Mutations in a minibinder against a putative pre-16S rRNA nuclease

The target is a putative pre-16S rRNA nuclease from Tissierellia, or possibly one domain of it.

Target sequence: MTNRILSMDIGESSVGLAVSDPTGTFAIPIGTIKRGSKKEDSDKIKKIMEERNVDTLVAGMPLDMEGNRSKQASIVMTFVKFLYKETGIKTEFVDERYTTKMANDTLKFLNVKRGKQKGAEDALAASYILEIYLKKHNS

Starting binder sequence: SKEEIKAIKDIFTEVRILYASGKILGKSDKKIENGIENLLDTFKEYKDIVKKLRKKVVKILSSDNFDEKFLELYNEFIKEYQ

Predicted starting complex, target first:
């Protein structure tokens, strides 16, 4: 059994998701969840972790241009703290200042207008978060 | 070479993400193919890799087991350029 990595692009209203392939080679976007209560959100994540055999959690850390945590960082920290309570797994962080451009470029290649396919944009951002994590840990 | 292996990893990663995103969005195989071709055009520094990949990835786009075939293709490229 191959343990997989789940990456999360955590927002106020949704969480973009990606998972590593079984060999740990590629990041695969798998969609988004719509946020509800903390318990509902964590239960959805736990179900994905069970179904995909995930043992490692990664999230983007929203930083400002100076490298400090942005206003959105509290949203991320609240989410992952509750998720830790529910899973026992601490979430590792990746600097997400560079992932949004990469995701937008991918959507341009598919002729998708920005903002029209919000779920795909979030899932793509999660994919690039995971790709950064994989490069750091697979080199 | 190390540079070619890194380029293969980068190119295959971006192609994989583009394919998966196109499928999530319900895009036709032709639109996904066009997206892949436009993406590959941005890696012109690696003409040999891009030319070979373009031919082979188009062949597997309509396959029911794209993920498995794509990983096999990735391993072939890694082996060839090691």
């Amino acid at each position: 059994m191959t343990n997989r990595i789940l990456s999360m692009d955590i927002g106020e209203s949704s969480v973009g998701l990606a998972v590593s392939d079984p060999t740990g080679t590629f990041a695969i976007p798998i969609g988004t969840i719509k946020r509800g209560s903390k318990k509902e959100d964590s239960d959805k994540i736990k179900k994905i972790m069970e179904e995909r055999n995930v043992d490692t959690l990664v999230a983007g850390m929203p930083l400002d241009m100076e490298g400090n945590r942005s206003k959105q960082a509290s949203i991320v920290m609240t989410f992952v703290k509750f998720l830790y309570k529910e899973t026992g797994i601490k979430t590792e962080f990746v600097d997400e200042r560079y992932t949004t451009k990469m995701a937008n470029d991918t959507l341009k290649f598919l002729n998708v207008k920005r903002g029209k396919q919000k779920g795909a944009e979030d899932a793509l951002a999660a994919s690039y978060i995971l790709e950064i994590y994989l490069k750091k840990h697979n080199s | 070479s190390k540079e070619e292996i890194k380029a293969i990893k980068d190119i295959f990663t971006e192609v994989r993400i583009l394919y998966a995103s196109g499928k999530i969005l319900g895009k036709s195989d032709k639109k996904i193919e066009n997206g892949i071709e436009n993406l590959l055009d941005t890696f012109k520094e690696y003409k040999d890799i891009v030319k070979k990949l373009r031919k082979k990835v188009v062949k597997i786009l309509s396959s029911d087991n794209f993920d498995e075939k794509f990983l096999e293709l990735y391993n072939e490229f890694i082996k060839e350029y090691q």

All structures and changes in binding described here are computed predictions, not measurements.

The first variant changes Leu18 to Asp in the binder's first helix, where the leucine rests against the target's Thr106, Phe109 and Leu110. The mutation is predicted to be highly deleterious, and the starting design remains the running best. The binder can no longer be placed reliably on the target, probably because burying a carboxylate in this largely nonpolar patch is costly.

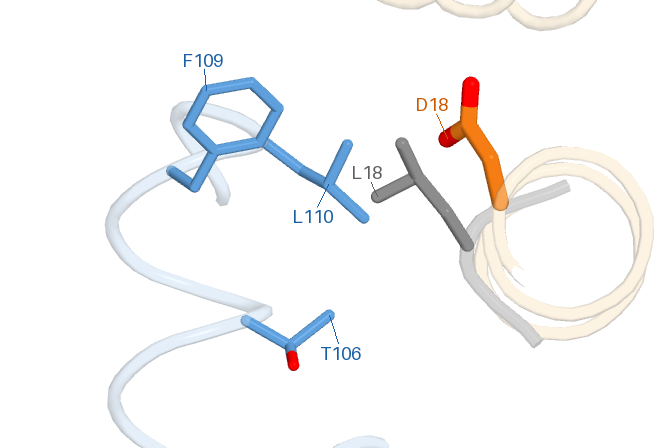
Leu18 to Asp beside target Thr106, Phe109 and Leu110, with the old side chain in gray, the new one in orange and target residues in blue. Here and below, any dashes link polar atoms that lie close in one sampled model; the text goes by what most predictions agree on, which may be fewer bonds.

The next variant combines Asp10 to Glu, Asn38 to Lys and Phe70 to Tyr. The original residues respectively form a salt bridge with target Lys135, touch Phe109 and touch Phe26. The combination is predicted to be neutral and is not kept. Lys38 and Tyr70 retain their aromatic partners, while Glu10 makes no lasting contact. The salt bridge may be dispensable, although opposing effects could cancel.

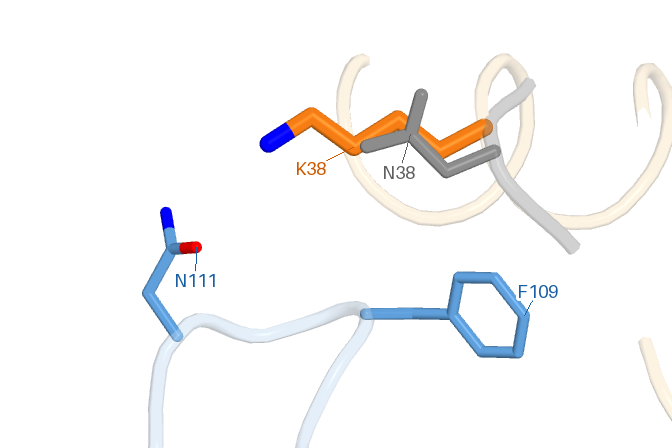
Asn38 to Lys, with target Phe109 and Asn111.

Arg16 to Met alters a first-helix residue lying against the target's Phe26 and Ile28. This variant scores above the starting design and becomes the running best. Methionine touches the same residues, and binder Glu14 gains contact with target Tyr128. A flexible, uncharged side chain likely suits this hydrophobic surface better than one ending in a charged group.

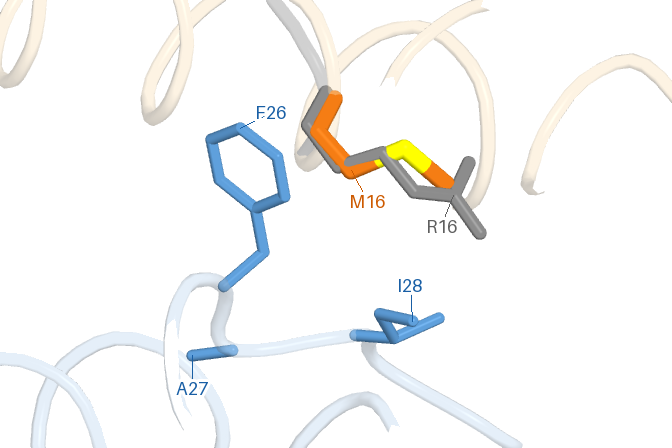
Arg16 to Met, with target Phe26, Ala27 and Ile28.

Glu14 to Leu replaces a side chain that leans on target Tyr128 and hydrogen bonds to it. Predicted binding is essentially unchanged, so Glu14 stays. Leucine keeps the contact without the hydrogen bond, suggesting that the bond adds little or that nonpolar contact makes up for it.

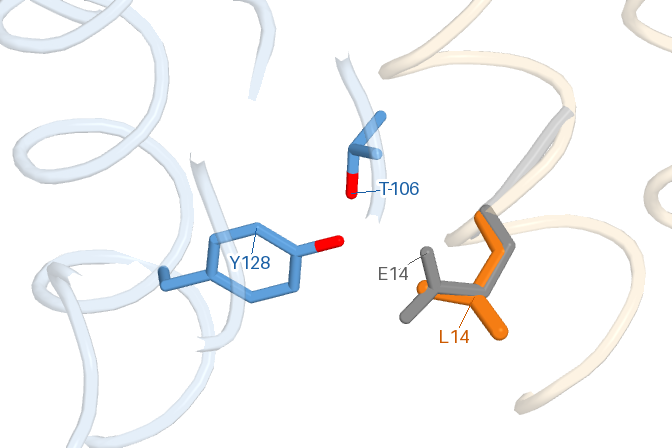
Glu14 to Leu, with target Thr106 and Tyr128.

Leu18 to Ile substitutes an isomer for the leucine that meets target Thr106, Phe109 and Leu110. The mutation is predicted to be harmless but brings no gain, and is not adopted. Isoleucine holds Phe109 and Leu110, although the Thr106 contact and the binder's Asp10 salt bridge are among the interactions lost. Similar size and hydrophobicity appear sufficient here.

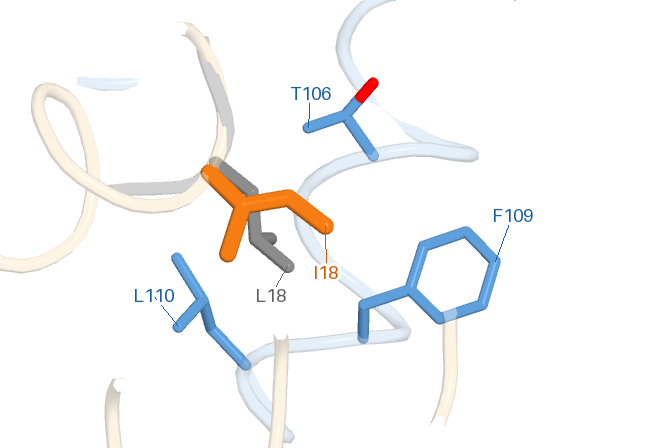
Leu18 to Ile, with target Thr106, Phe109 and Leu110.

Ile24 to Leu lies late in the first helix, where isoleucine contacts Pro29 and Ile30 of a target strand. The variant ranks better and takes over as the running best. Leucine keeps both partners and also reaches Gly31. Branching farther from the backbone may fit the strand more closely, and leucine generally favors a helix more than isoleucine does.

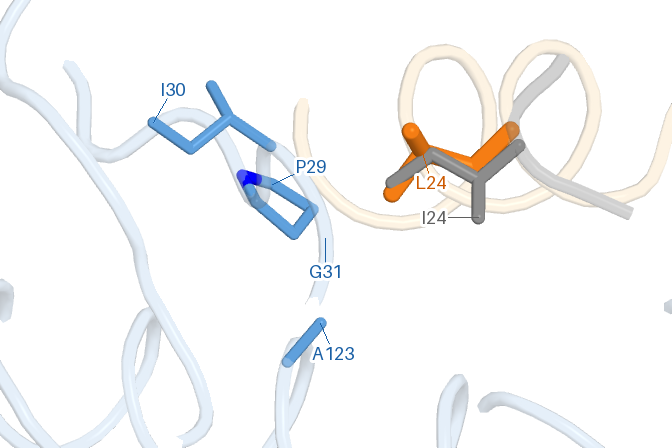
Ile24 to Leu, with target Pro29, Ile30, Gly31 and Ala123.

Phe12 to Met, Glu14 to Lys and Lys27 to Leu are then made together. Phe12 sits against target Phe26, Glu14 hydrogen bonds to Tyr128, and Lys27, in the loop after the first helix, only grazes Leu110 and Val112. Predicted binding is much stronger, and all three mutations enter the running best. Leu27 settles against Leu110, whereas Met12 and Lys14 make only marginal contact. Binder Thr13 gains contact with Phe26 and a hydrogen bond to Glu131. Extra hydrophobic burial at position 27 is a plausible contributor, but no mutation can be credited individually.

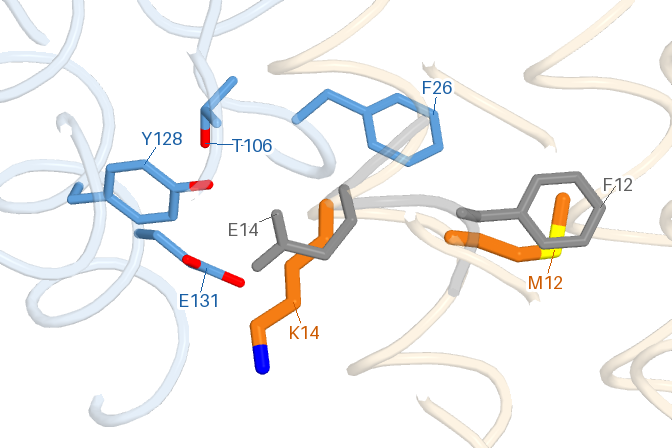
Glu14 to Lys and Phe12 to Met, with target Phe26, Thr106, Tyr128 and Glu131.

Leu25 to Met changes a residue near the end of the first helix that touches target Gln117 and Ala120. The mutation is predicted to be beneficial and is carried forward. Methionine keeps those contacts and extends to Leu107 and Val112, while binder Leu27 also gains Val112. The longer, unbranched side chain probably fills a hydrophobic recess that leucine cannot reach.

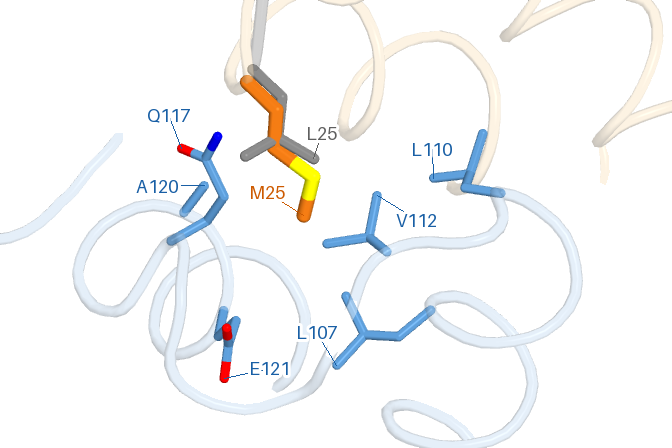
Leu25 to Met, with target Leu107, Val112, Gln117 and Ala120 among the residues drawn.

Another variant joins Thr13 to Ser, Ala20 to His and Ser21 to Gly. Thr13 touches target Phe26 and hydrogen bonds to Glu131, Ala20 meets Pro29, and Ser21 lightly brushes Pro29 and Leu124. It ranks about level with the running best and is set aside. Ser13 preserves the hydrogen bond, His20 adds Ile28, Gly21 makes little contact, and binder Lys14 forms a salt bridge with Glu131. Any benefit may be offset by glycine's tendency to destabilize helices.

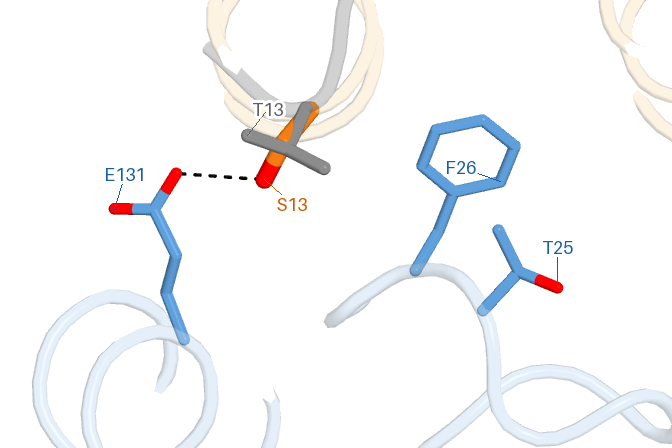
Thr13 to Ser, with target Thr25, Phe26 and Glu131.

Ile17 to Glu, Leu18 to Asp and Gly35 to Asp are tested as a group. Ile17 lies among target Ala27, Ser127, Tyr128 and Glu131, and Leu18 against Thr106, Phe109 and Leu110. Gly35, in the second helix, has only faint contact with Phe109 and Leu110. The set is predicted to be very harmful and is discarded. Asp35 forms a salt bridge with target Arg114, but Glu17 sits near the similarly charged Glu131, and Asp18 retains only Leu110. Given its earlier effect alone, Asp18 could explain the drop, so the cost of Glu17 is uncertain.

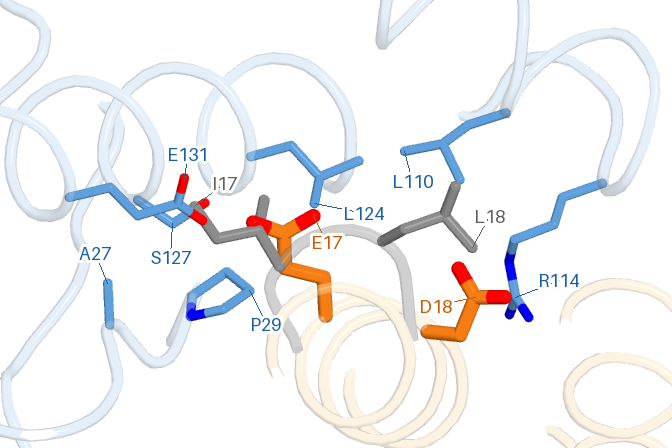
Ile17 to Glu and Leu18 to Asp, with target residues including Leu110, Leu124, Ser127 and Glu131.

Met16 to Phe puts a ring in place of the methionine, which now contacts target Phe26. The change is predicted to be neutral, and Met16 is retained. Phenylalanine spans Phe26, Ala27 and Ile28, while binder Leu24 loses Ile30. The site seems to accept either large hydrophobic residue, with no net reward for wider coverage.

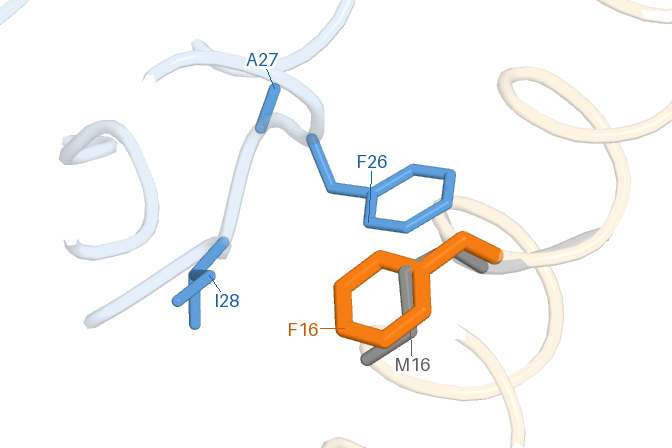
Met16 to Phe, with target Phe26, Ala27 and Ile28.

Leu18 to Trp enlarges the side chain facing target Thr106, Phe109 and Leu110. This variant scores far below the running best and is dropped. Tryptophan touches the same residues, but the binder loses the Asp10 salt bridge and the Thr13 hydrogen bond. The indole may be too bulky to let the helix seat properly, which would fit the tolerance of isoleucine here.

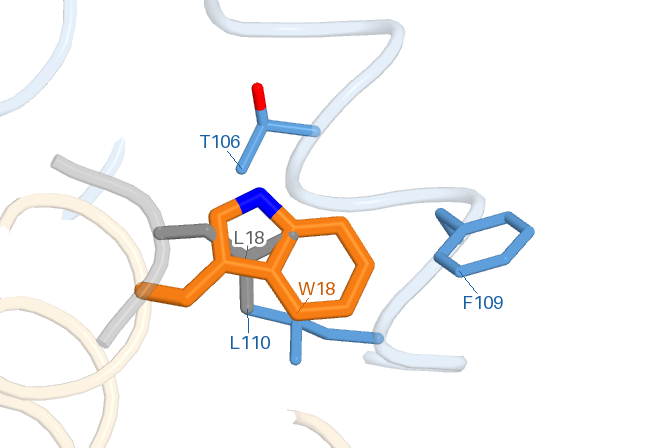
Leu18 to Trp, with target Thr106, Phe109 and Leu110.

Met25 to His alters the residue nestled among target Leu107, Val112, Gln117 and Ala120. Predicted binding is much weaker, so methionine stays. Histidine keeps the other partners but loses Leu107. Its rigid, polar ring is probably a poor match for a recess that favors a long nonpolar chain.

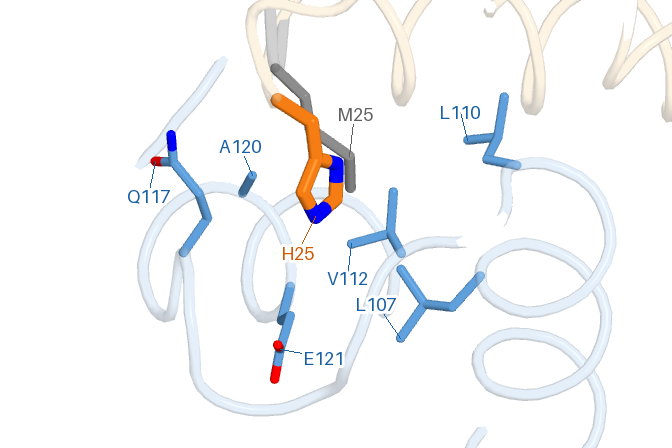
Met25 to His, with target Leu107, Val112, Gln117 and Ala120 among the residues drawn.

Ser21 to Ala is combined with two reversions, Leu24 to Ile and Met25 to Leu. Ser21 skims target Pro29 and Leu124, Leu24 contacts Pro29, Ile30 and Ala120, and Met25 touches Leu107, Val112, Gln117 and Ala120. The variant ranks far worse, leaving the running best unchanged. Ala21 gains firmer contact with Leu124, but Ile24 loses Ala120 and Leu25 loses Leu107 and Val112. Undoing two earlier gains likely accounts for the decline, and the effect of Ala21 is unresolved.

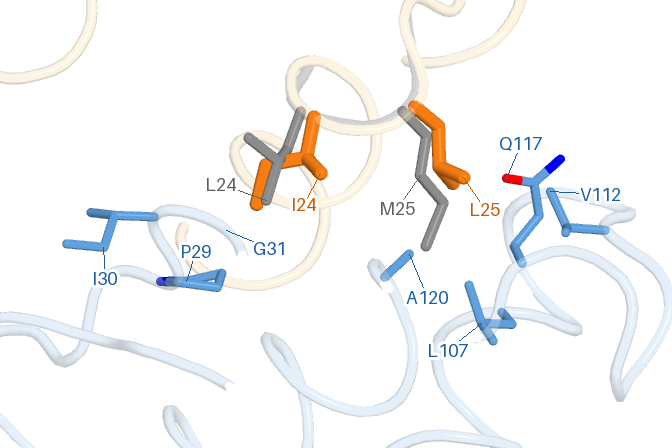
Met25 to Leu and Leu24 to Ile, with target residues including Pro29, Ile30, Leu107, Val112 and Ala120.

Tyr74 to His falls in the binder's fourth helix, where tyrosine covers Thr25 and Phe26 of a target loop. It is predicted to make little difference and is not kept. Histidine maintains both contacts, so a smaller ring appears adequate.

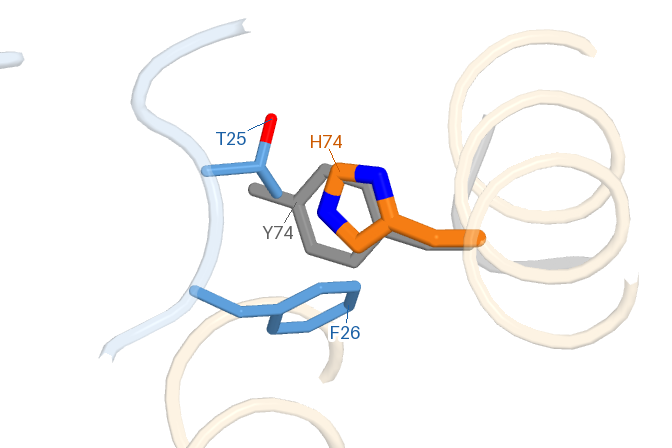
Tyr74 to His, with target Thr25 and Phe26.

Thr13 to Ser is next made alone, removing a methyl group from the residue that touches target Phe26 and Glu131 and hydrogen bonds to the latter. The variant scores about the same as the running best, which keeps Thr13. Serine preserves the hydrogen bond but gives up the close packing, implying that the methyl group contributes little.

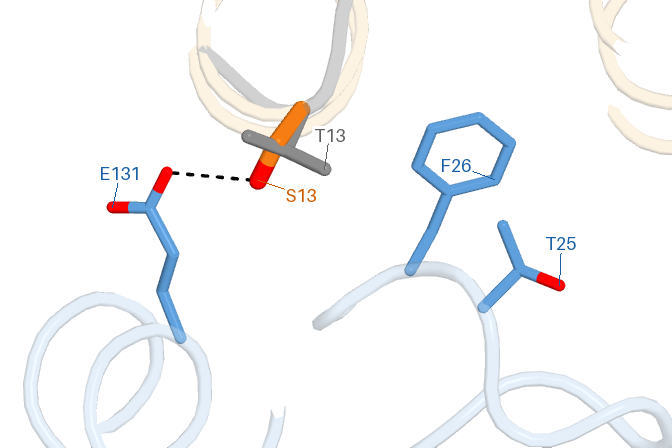
Thr13 to Ser, with target Thr25, Phe26 and Glu131.

Met25 to Leu is grouped with Lys55 to Glu and Phe70 to His. Met25 occupies the recess by target Leu107 and Val112, Lys55 in the third helix has no persistent target contact, and Phe70 touches Phe26. The combination is predicted to be deleterious and is not adopted. Leu25 again loses Leu107 and Val112, Glu55 stays clear of the target, and His70 keeps Phe26. Binder Lys9 gains a hydrogen bond to the backbone of target Thr25. The reversion at position 25 is the likeliest cause, though the other mutations may contribute.

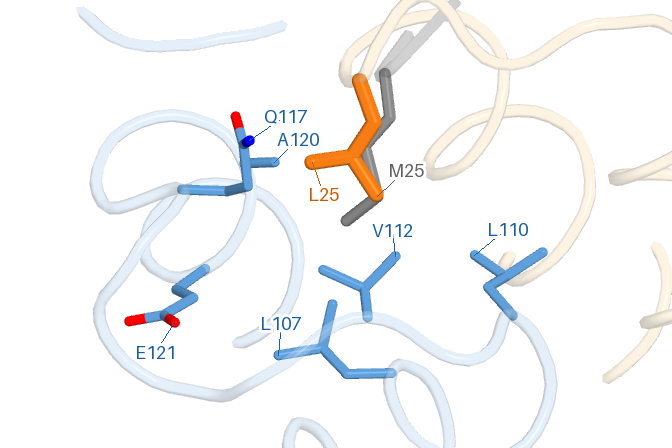
Met25 to Leu, with target Leu107, Val112, Gln117 and Ala120 among the residues drawn.

Met16 to Pro replaces the first-helix methionine that lies against target Phe26. The variant ranks worse, and Met16 remains. Proline still touches Phe26, but binder Ile17 loses Ala27 and the Asp10 salt bridge disappears. Lacking a backbone amide hydrogen, proline probably distorts the helix that supplies most of the interface.

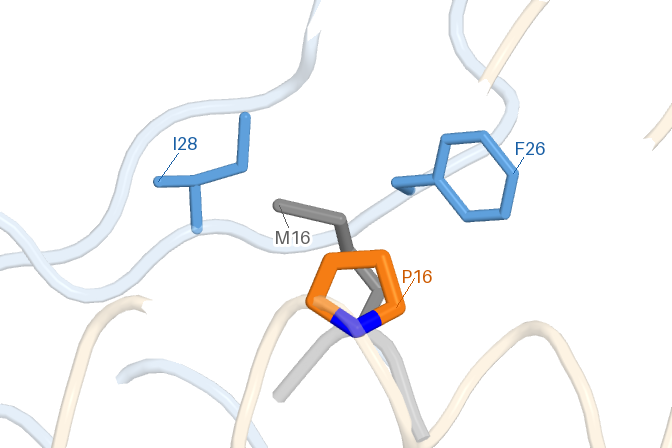
Met16 to Pro, with target Phe26 and Ile28.

The best design overall is the one reached with Leu25 to Met. It also carries Phe12 to Met, Glu14 to Lys, Arg16 to Met, Ile24 to Leu and Lys27 to Leu. It ranks far better than the starting design, and its interface is modelled with confidence.

Final binder sequence: SKEEIKAIKDIMTKVMILYASGKLMGLSDKKIENGIENLLDTFKEYKDIVKKLRKKVVKILSSDNFDEKFLELYNEFIKEYQ

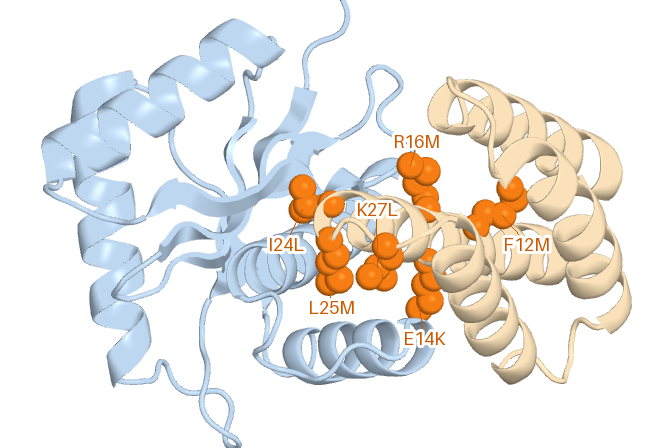
The final complex, with the target in pale blue, the binder in pale orange and side chains that differ from the start as orange spheres.

The predictions favor a largely hydrophobic interface carried by the binder's first helix. Position 18 calls for a medium aliphatic side chain, leucine or isoleucine, against target Phe109 and Leu110. Position 25 does best with methionine reaching Leu107 and Val112, position 24 prefers leucine on Pro29 and Ile30, and position 16 suits methionine or phenylalanine beside Phe26. Ile17 near target Tyr128 and Leu27 against Leu110 and Val112 fit this pattern, although neither is tested alone.

Around this core, binder Asn38, Leu39 and Thr42 surround target Phe109, while Phe70, Leu71 and Tyr74 cover Phe26. Positions 13, 14 and 74 tolerate the single substitutions tried, and new salt bridges bring no evident predicted gain in the combinations where they appear. The predictions argue against a negative charge or a bulky ring at position 18, histidine or a return to leucine at position 25, and arginine or proline at position 16.